The target, a DUF2493 domain-containing protein, presents a chemically mixed site. Its largely helical surface sets aliphatic and aromatic side chains beside arginines and a histidine, so a binder has to cover greasy patches while accommodating polar groups close by. The binder here is a nanobody of 115 residues. All structures and binding effects described are predicted by computation, not measured.

Target sequence: MTGPYRVLVTGSRDWPASNVVWAALNNARDEALITGRSLVVVHGVCPTGADAQARDWCLTANGFVNGVTEEHHPANWRINGRRAGFIRNAHMVYLGADLCLAFIRNGSRGASHTAGLAEQAGIPVRRWTT

Starting nanobody: QVQLQESGGGLVQAGGSLRLSCAASGSNVRKRFITWYRQAPGKQREWVATMIFTGTLIYASSVEGRFTLSRDNAKNTVYLQMNSLKPEDTAVYYCNLETKTGEYWGQGTQVTVSS

This is the structural model for those sequences.
């Protein structure tokens, strides 16, 4: 008995290589299928970078194969100000995931921090850097 | 059943200090999101400080350096130490505890800072 296979995506807002994000998500979907689980892609809804590329992947996958959904976690900039991204990222990790995919450009502090929190929470982390 | 009880509010002159307490029952305060908010009359609720599940402390810019979160696990209580208080800190302060399944609020404690 298990719920959906939850994959947390974190990454730099300027991550350039969408093919890398898509390959990683294709692999994650295969892993979910092997275990008989649907896939949930958890991300922070940034309009650019890895979040946007993951959202694009989810939209394409749903047009081709059922069983992929998104879980959105937008930051509350009005309430939390400049710390909103960090708090949102910590909350995503807190809710839990089976896997974290981290796409880190130039040592991005946000993506690096989220990956570190995921490790502290015992979530397997796969990292790509540029 | 999770319940939160805030205490420690009161009237203090500018420059003074207060320590707010948030005592929890029905949930452990460890490995939770615990947040202090405040709301002044006629204003929207304002975020003050958060302790995330790892124990990391995050503060709003307006209170950083003056306010300090801490936790006493034995008493199942979170504290907000407020130093160098200013009239603009006047508000009702609310404690919030988030679990994976729910969000819980205290009734609030009034802090009034006179000039």
């Amino acid at each position: 008995m298990t719920g959906p296979y939850r994959v947390l995506v974190t990454g730099s807002r300027d991550w350039p290589a969408s093919n890398v994000v898509w390959a990683a998500l294709n692999n994650a979907r295969d892993e979910a299928l092997i275990t008989g689980r649907s896939l949930v892609v958890v991300h922070g809804v940034c309009p650019t970078g890895a979040d946007a590329q993951a959202r694009d992947w989810c939209l394409t996958a749903n047009g081709f194969v059922n069983g992929v959904t998104e879980e959105h976690h937008p930051a509350n900039w009005r309430i939390n100000g400049r710390r909103a991204g960090f708090i949102r990222n910590a909350h995503m990790v807190y809710l839990g995931a089976d896997l974290c995919l981290a796409f880190i450009r130039n040592g991005s502090r946000g993506a690096s921090h989220t990956a570190g929190l995921a490790e502290q929470a015992g979530i397997p982390v796969r990292r790509w850097t540029t | 059943q999770v319940q939160l009880q805030e205490s420690g509010g009161g009237l203090v002159q500018a420059g003074g200090s207060l320590r707010l307490s948030c005592a929890a029952s029905g949930s452990n305060v460890r490995k939770r999101f615990i947040t202090w908010y405040r709301q002044a009359p006629g204003k929207q609720r304002e975020w003050v400080a958060t302790m995330i599940f790892t124990g990391t402390l995050i503060y709003a810019s307006s209170v950083e350096g003056r306010f300090t979160l801490s936790r006493d696990n034995a008493k199942n209580t979170v504290y907000l130490q407020m130093n160098s208080l200013k009239p603009e800190d006047t508000a009702v302060y609310y404690c919030n505890l988030e679990t994976k399944t729910g969000e819980y609020w205290g009734q609030g404690t009034q802090v009034t800072v006179s000039s």

Residues are numbered sequentially along each chain, not by an antibody scheme. At the start, the nanobody's Phe33, Ile52 and Phe53 gather around the target's Ala90, while its Trp47, Ile58 and Glu64 meet the target's Arg83. Each mutant is made from the running best and compared with it.

What happens with tyrosine in place of Ile58 in CDR2, together with methionine in place of Glu98 and valine in place of Thr99 in CDR3?

Prediction: The modelled interface deteriorates. Tyr58 keeps the packing against the target's Arg83 and Phe86 and adds Ile87. Met98 rests on the target's His91 but cannot reproduce glutamate's hydrogen bond to it, and Val99, like the threonine, only grazes the target's Tyr94. The lost bond is a plausible cost, though the replacements cannot be judged separately.

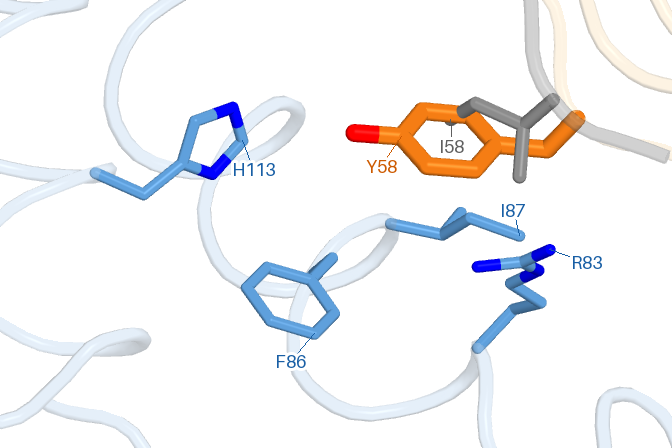
Tyrosine in place of Ile58 near the target's Arg83, Phe86 and Ile87, with the old side chain gray, the new one orange and target residues blue. Each close-up shows one of several predicted models, with close polar atoms joined by dashes; the discussion ignores those that don't recur across predictions.

What does leucine in place of Glu98 do on its own?

Prediction: This mutant comes out behind. Leucine packs against the target's His91, but the hydrogen bond to that histidine disappears, as does the one from the nanobody's backbone to the target's Tyr94. Nonpolar contact seems a poor substitute for a carboxylate that can accept a hydrogen bond.

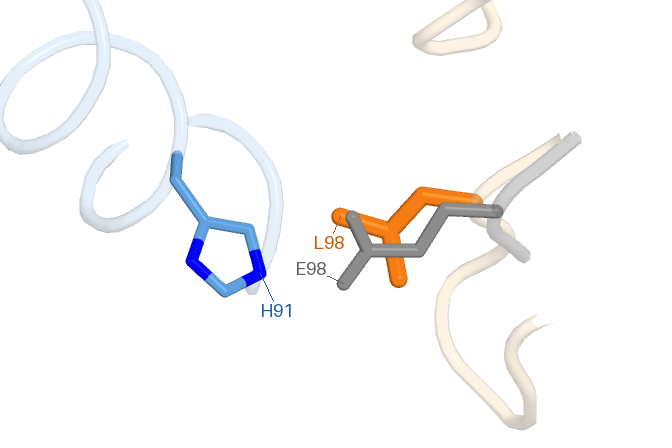
Leucine in place of Glu98, beside the target's His91.

How does valine in place of Thr54, in CDR2, fare?

Prediction: The modelled interface is about as good as before. Threonine brushes the target's Leu117 and Gln120. Valine, with a methyl where the hydroxyl was, settles against Leu117, but that contact brings no evident benefit, and Thr54 stays.

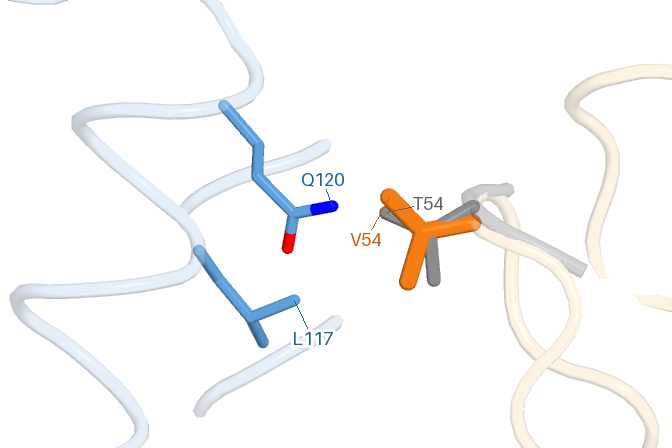
Valine in place of Thr54, near the target's Leu117 and Gln120.

What about asparagine in place of Thr56, with phenylalanine in place of both Ile58 and Tyr59, all in CDR2?

Prediction: Predicted affinity decreases. Position 56 makes no lasting contact either way, and Phe59 keeps the backbone hydrogen bond to the target's Arg83. Phe58 adds the target's Ile87 to its packing on Arg83 and Phe86. Both mutants with a ring at 58 have now fallen behind, which may reflect crowding, but neither isolates that replacement.

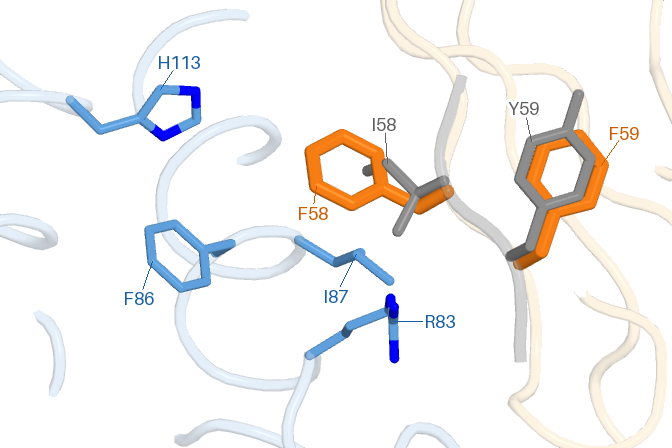
Phenylalanines in place of Ile58 and Tyr59, near the target's Arg83, Phe86 and Ile87.

What follows from valine in place of Ile58?

Prediction: The modelled interface improves, and this becomes the running best. Although one carbon smaller, valine retains the target's Arg83 and Phe86 and also meets Ile87. The aromatic replacements reached Ile87 too, so that contact alone is an incomplete explanation. A compact, branched side chain may let the surfaces sit together more comfortably.

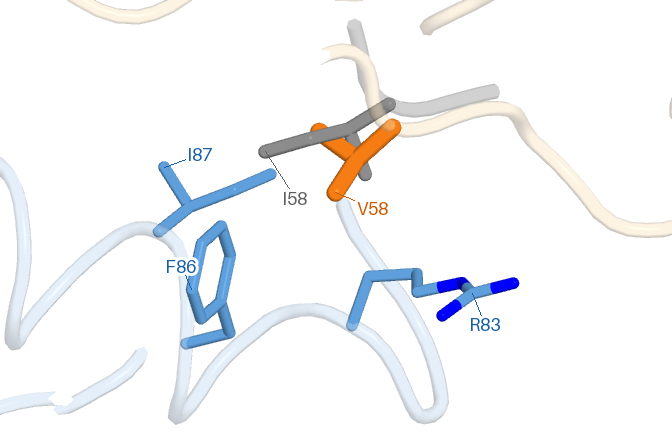
Valine in place of Ile58, with the target's Arg83, Phe86 and Ile87.

What is the effect of isoleucine in place of Phe33, in CDR1?

Prediction: It is predicted to destabilize the complex. The phenyl ring spans the target's Ala90, His91 and Tyr94, whereas isoleucine reaches only Tyr94. In the nanobody's framework, Tyr37 gains packing on the target's Ile79 and Trp47 forms a backbone-to-backbone hydrogen bond with it, but these apparently cannot make up for a broad, flat ring.

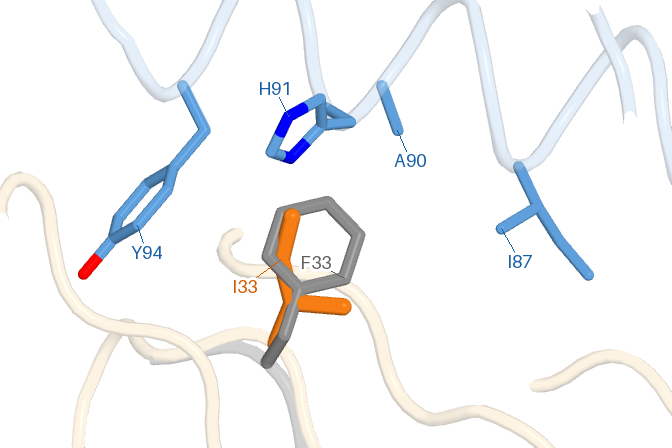
Isoleucine in place of Phe33, facing the target's Ile87, Ala90, His91 and Tyr94.

And methionine in place of Ile52, in CDR2?

Prediction: This mutant comes out far behind. In the running best, Ile52 touches the target's Phe86, Ala90 and Leu117, and methionine lets go of Leu117. The nanobody gains a Tyr59 backbone hydrogen bond to the target's Arg83 and Glu98 packing on the target's His91. These shifts hardly explain so large a drop, though a flexible, unbranched chain may fit the space less well.

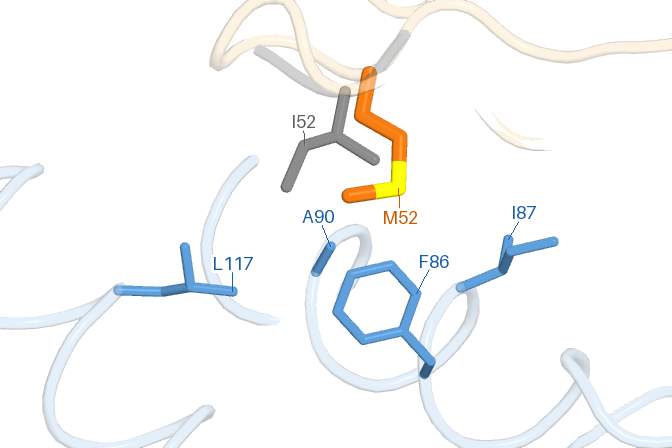
Methionine in place of Ile52, among the target's Phe86, Ile87, Ala90 and Leu117.

What does histidine in place of Lys100, in CDR3, bring?

Prediction: Predicted affinity is essentially unchanged. Histidine lies against the target's Tyr94, as lysine does, and adds a hydrogen bond to its backbone. The nanobody's Arg32 also bonds to Tyr94. These bonds may only repay the cost of taking polar groups out of water, and Lys100 is retained.

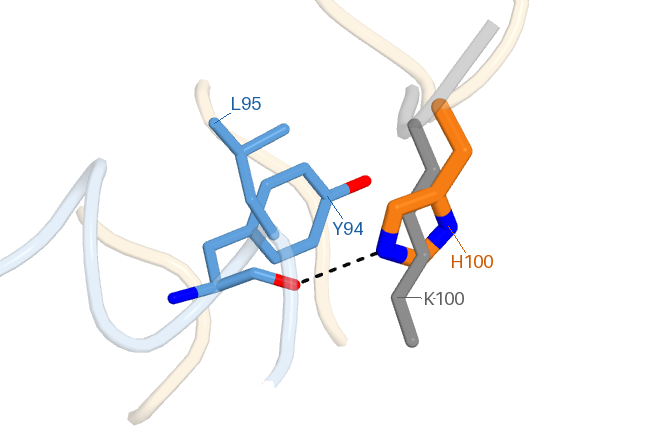
Histidine in place of Lys100, beside the target's Tyr94 and Leu95.

How does the complex respond to tryptophan in place of Phe33?

Prediction: The replacement is predicted to stabilize the complex, and it joins Val58 in the running best. Tryptophan still covers the target's Ala90, His91 and Tyr94, and its backbone now hydrogen-bonds to Tyr94. Nearby, the nanobody's Phe53 gains the target's Leu117 and its Glu98 packs against His91, while its Ile52 slips off Ala90 and Leu117 and its Lys100 eases away from Tyr94. Taken with the isoleucine result, this suggests that the patch rewards a wide aromatic face.

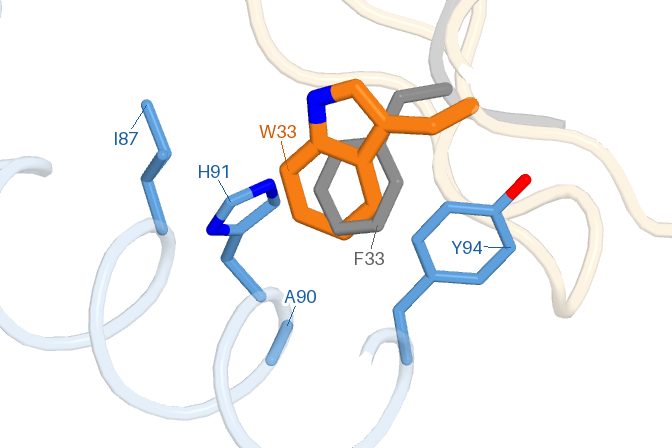
Tryptophan in place of Phe33, with the target's Ile87, Ala90, His91 and Tyr94.

What about arginine in place of Lys100?

Prediction: The mutant finishes level with the running best, which keeps its lysine. Lys100 now only skims the target's Tyr94 and Leu95. Arginine hydrogen-bonds to the Tyr94 backbone, and the nanobody's Ile52 regains the target's Ala90. As with histidine, bonding to that backbone gives no clear advantage.

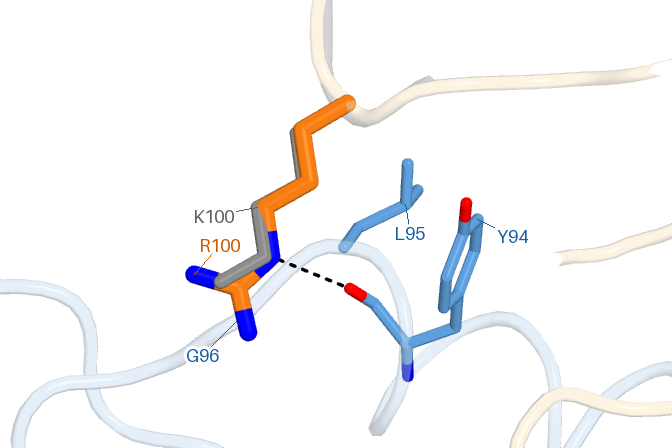
Arginine in place of Lys100, near the target's Tyr94, Leu95 and Gly96.

What comes of threonine in place of Asn28 and glycine in place of Lys31 in CDR1, plus alanine in place of Gly102 in CDR3?

Prediction: Predicted affinity increases, and all three are carried forward. Positions 28 and 102 make no sustained contact with the target, and position 31 only grazes its Tyr94, before and after. Elsewhere, the nanobody's Ile52 recovers its packing on the target's Ala90, and its Lys100 returns to Tyr94. An indirect effect on loop shape is possible, but no single replacement can be credited.

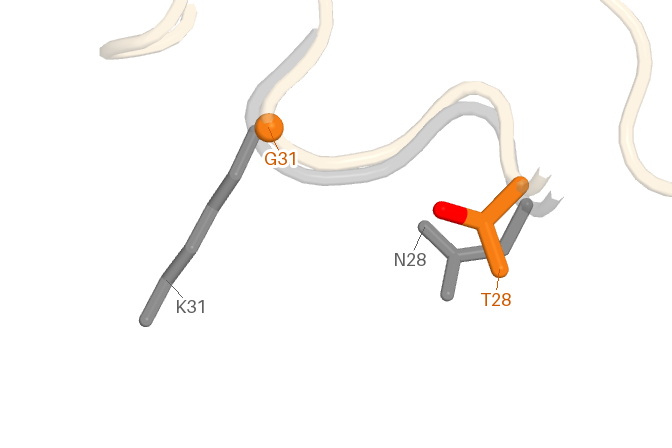
Glycine in place of Lys31 and threonine in place of Asn28, with no target residue near enough to be drawn.

What happens with lysine in place of Gly31 and leucine in place of both Ile52 and Thr54?

Prediction: The combination comes out behind. Lys31 stays at the fringe of the target's Tyr94. Leu52 holds the target's Phe86 but loses Ala90, and Leu54 packs against the target's Gln120. The nanobody's Trp47 trades the target's Arg83 for Ile79, and its Phe53 gains the target's Ala121. Moving the branch point at 52 may spoil the fit, although the other replacements could share the blame.

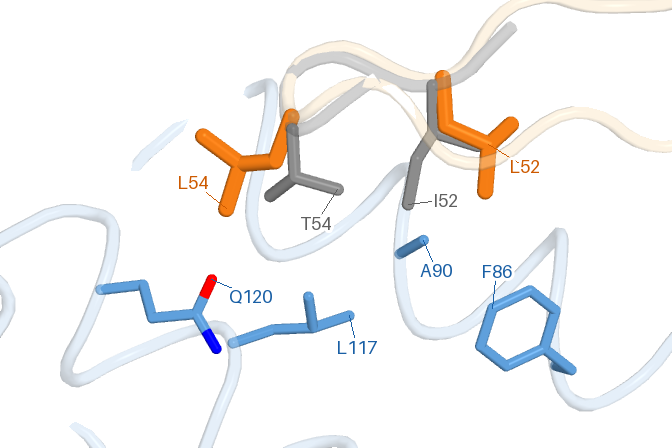
Leucines in place of Ile52 and Thr54, near the target's Phe86, Ala90, Leu117 and Gln120.

How does asparagine in place of Gly31 compare?

Prediction: The modelled interface holds steady, and glycine stays. Asparagine makes the same glancing contact with the target's Tyr94, so its amide seems to find little to do here.

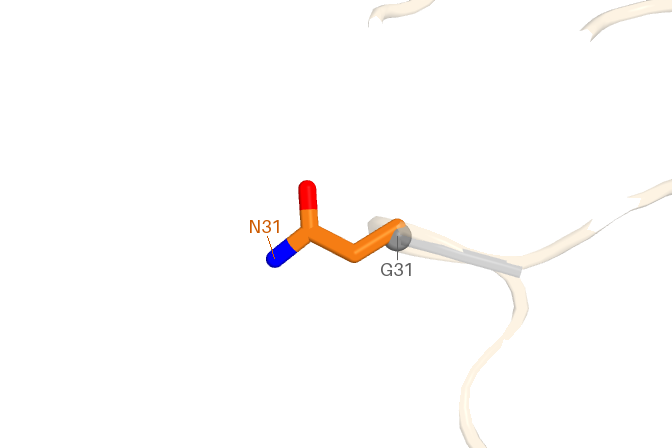
Asparagine in place of Gly31, with no target residue close enough to show.

What does threonine in place of Ile52 do?

Prediction: The modelled interface deteriorates. Threonine branches at the same carbon as isoleucine but is shorter and polar, and it loses the target's Ala90 and only brushes Phe86. The nanobody's Trp33 also loses the target's Ile87, its Trp47 shifts from the target's Arg83 to Ile79, and its Glu64 gives up a salt bridge to the target's Arg82. Branching alone appears insufficient without nonpolar bulk.

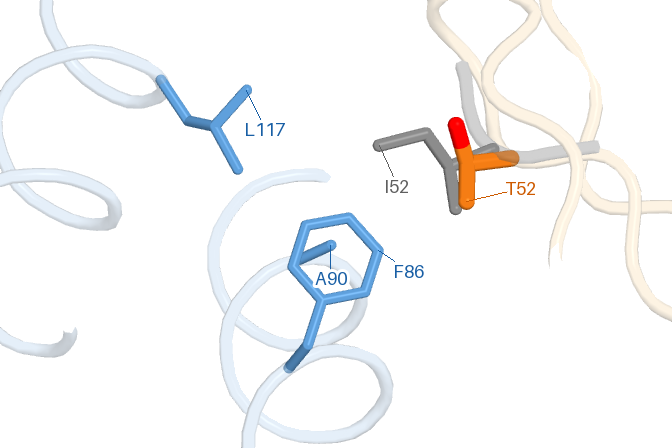
Threonine in place of Ile52, facing the target's Phe86, Ala90 and Leu117.

And serine in place of Gly31?

Prediction: Predicted affinity stays about the same, so Gly31 remains. Serine, too, scarcely reaches the target's Tyr94. Since both serine and asparagine are tolerated, glycine's unusual backbone freedom is probably not essential here.

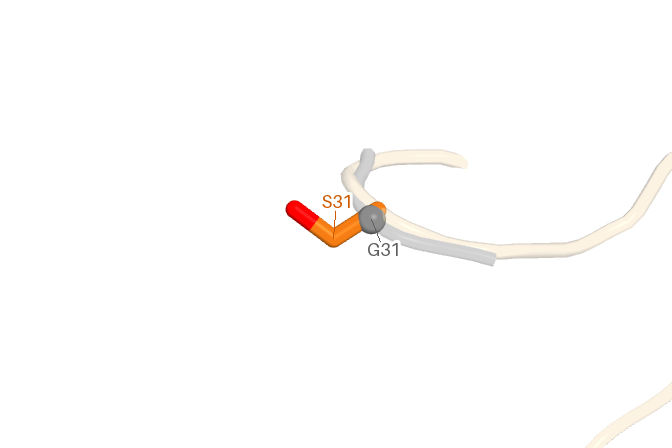
Serine in place of Gly31, with no target residue within drawing range.

What is the result of aspartate in place of Tyr59, in CDR2?

Prediction: The mutant comes out neither ahead nor behind, and Tyr59 is kept. Tyrosine now has only slight contact with the target's Arg83, whereas aspartate forms both a salt bridge and a backbone hydrogen bond with it. Meanwhile the nanobody's Gln44 loses its hydrogen bond to the target's Arg78. The changes may cancel, or the new ion pair may be worth little, since the nanobody's Glu64 already serves Arg83.

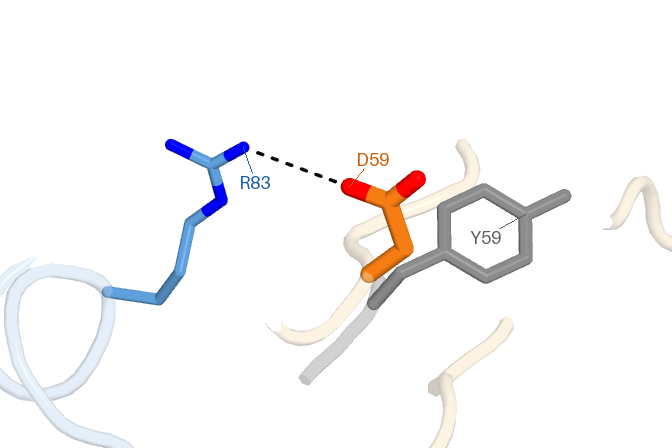
Aspartate in place of Tyr59, beside the target's Arg83.

How does methionine in place of Phe53, in CDR2, turn out?

Prediction: It is predicted to destabilize the complex. Phenylalanine bridges the target's Val93, Tyr94 and Leu117. Methionine keeps Val93 and Tyr94 but loses Leu117, and the nanobody's neighboring Ile52 comes off the target's Ala90. A rigid ring probably fills this space better than a slender chain.

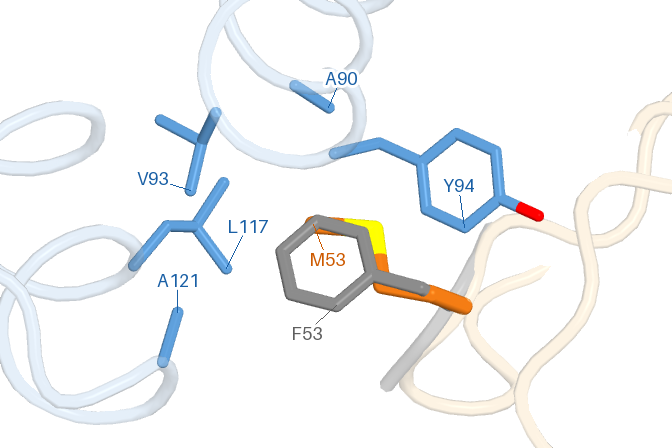
Methionine in place of Phe53, among the target's Ala90, Val93, Tyr94, Leu117 and Ala121.

The best design overall carries Thr28, Gly31, Trp33, Val58 and Ala102. It comes out far ahead of the starting nanobody in the prediction, and its interface is modelled with confidence.

Final nanobody: QVQLQESGGGLVQAGGSLRLSCAASGSTVRGRWITWYRQAPGKQREWVATMIFTGTLVYASSVEGRFTLSRDNAKNTVYLQMNSLKPEDTAVYYCNLETKTAEYWGQGTQVTVSS

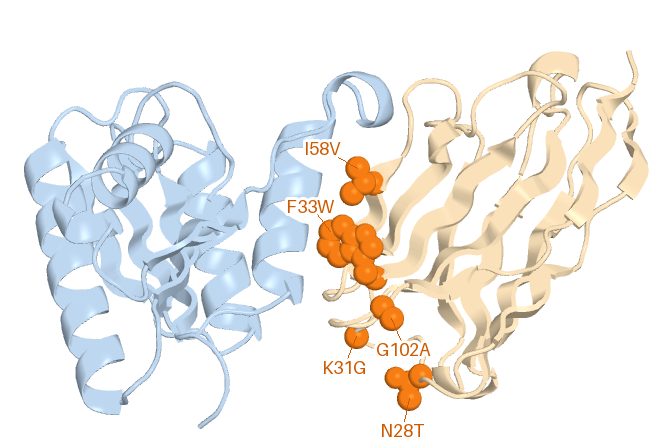
The whole final complex, with the target pale blue, the nanobody pale orange and the side chains that differ from the start as orange spheres.

For this target, the predictions favor a closely fitted nonpolar core. Nanobody position 33 does best with a broad aromatic, tryptophan, over the target's Ile87, Ala90, His91 and Tyr94. Position 53 prefers phenylalanine against the target's Val93, Tyr94 and Leu117. Position 52 suits isoleucine against the target's Phe86 and Ala90, and position 58 suits compact valine against the target's Arg83, Phe86 and Ile87.

Around that core, the predictions favor keeping Glu98 as a hydrogen-bond partner for the target's His91. The framework also takes part, although its residues were never varied: Trp47 lies on the target's Asn80, Arg83 and Ile87, Glu64 pairs with the target's Arg82 and Arg83, and Gln44 bonds to the target's Arg78.

The replacements to avoid, going by the models, are aliphatic chains for the rings at 33 and 53, methionine or threonine at 52, and a nonpolar residue at 98. Leucine at 52 and rings at 58 are also suspect, though they appeared only in combinations. Positions 31, 54, 59 and 100 tolerate some variety, but the contacts added there by single replacements bring no clear predicted gain.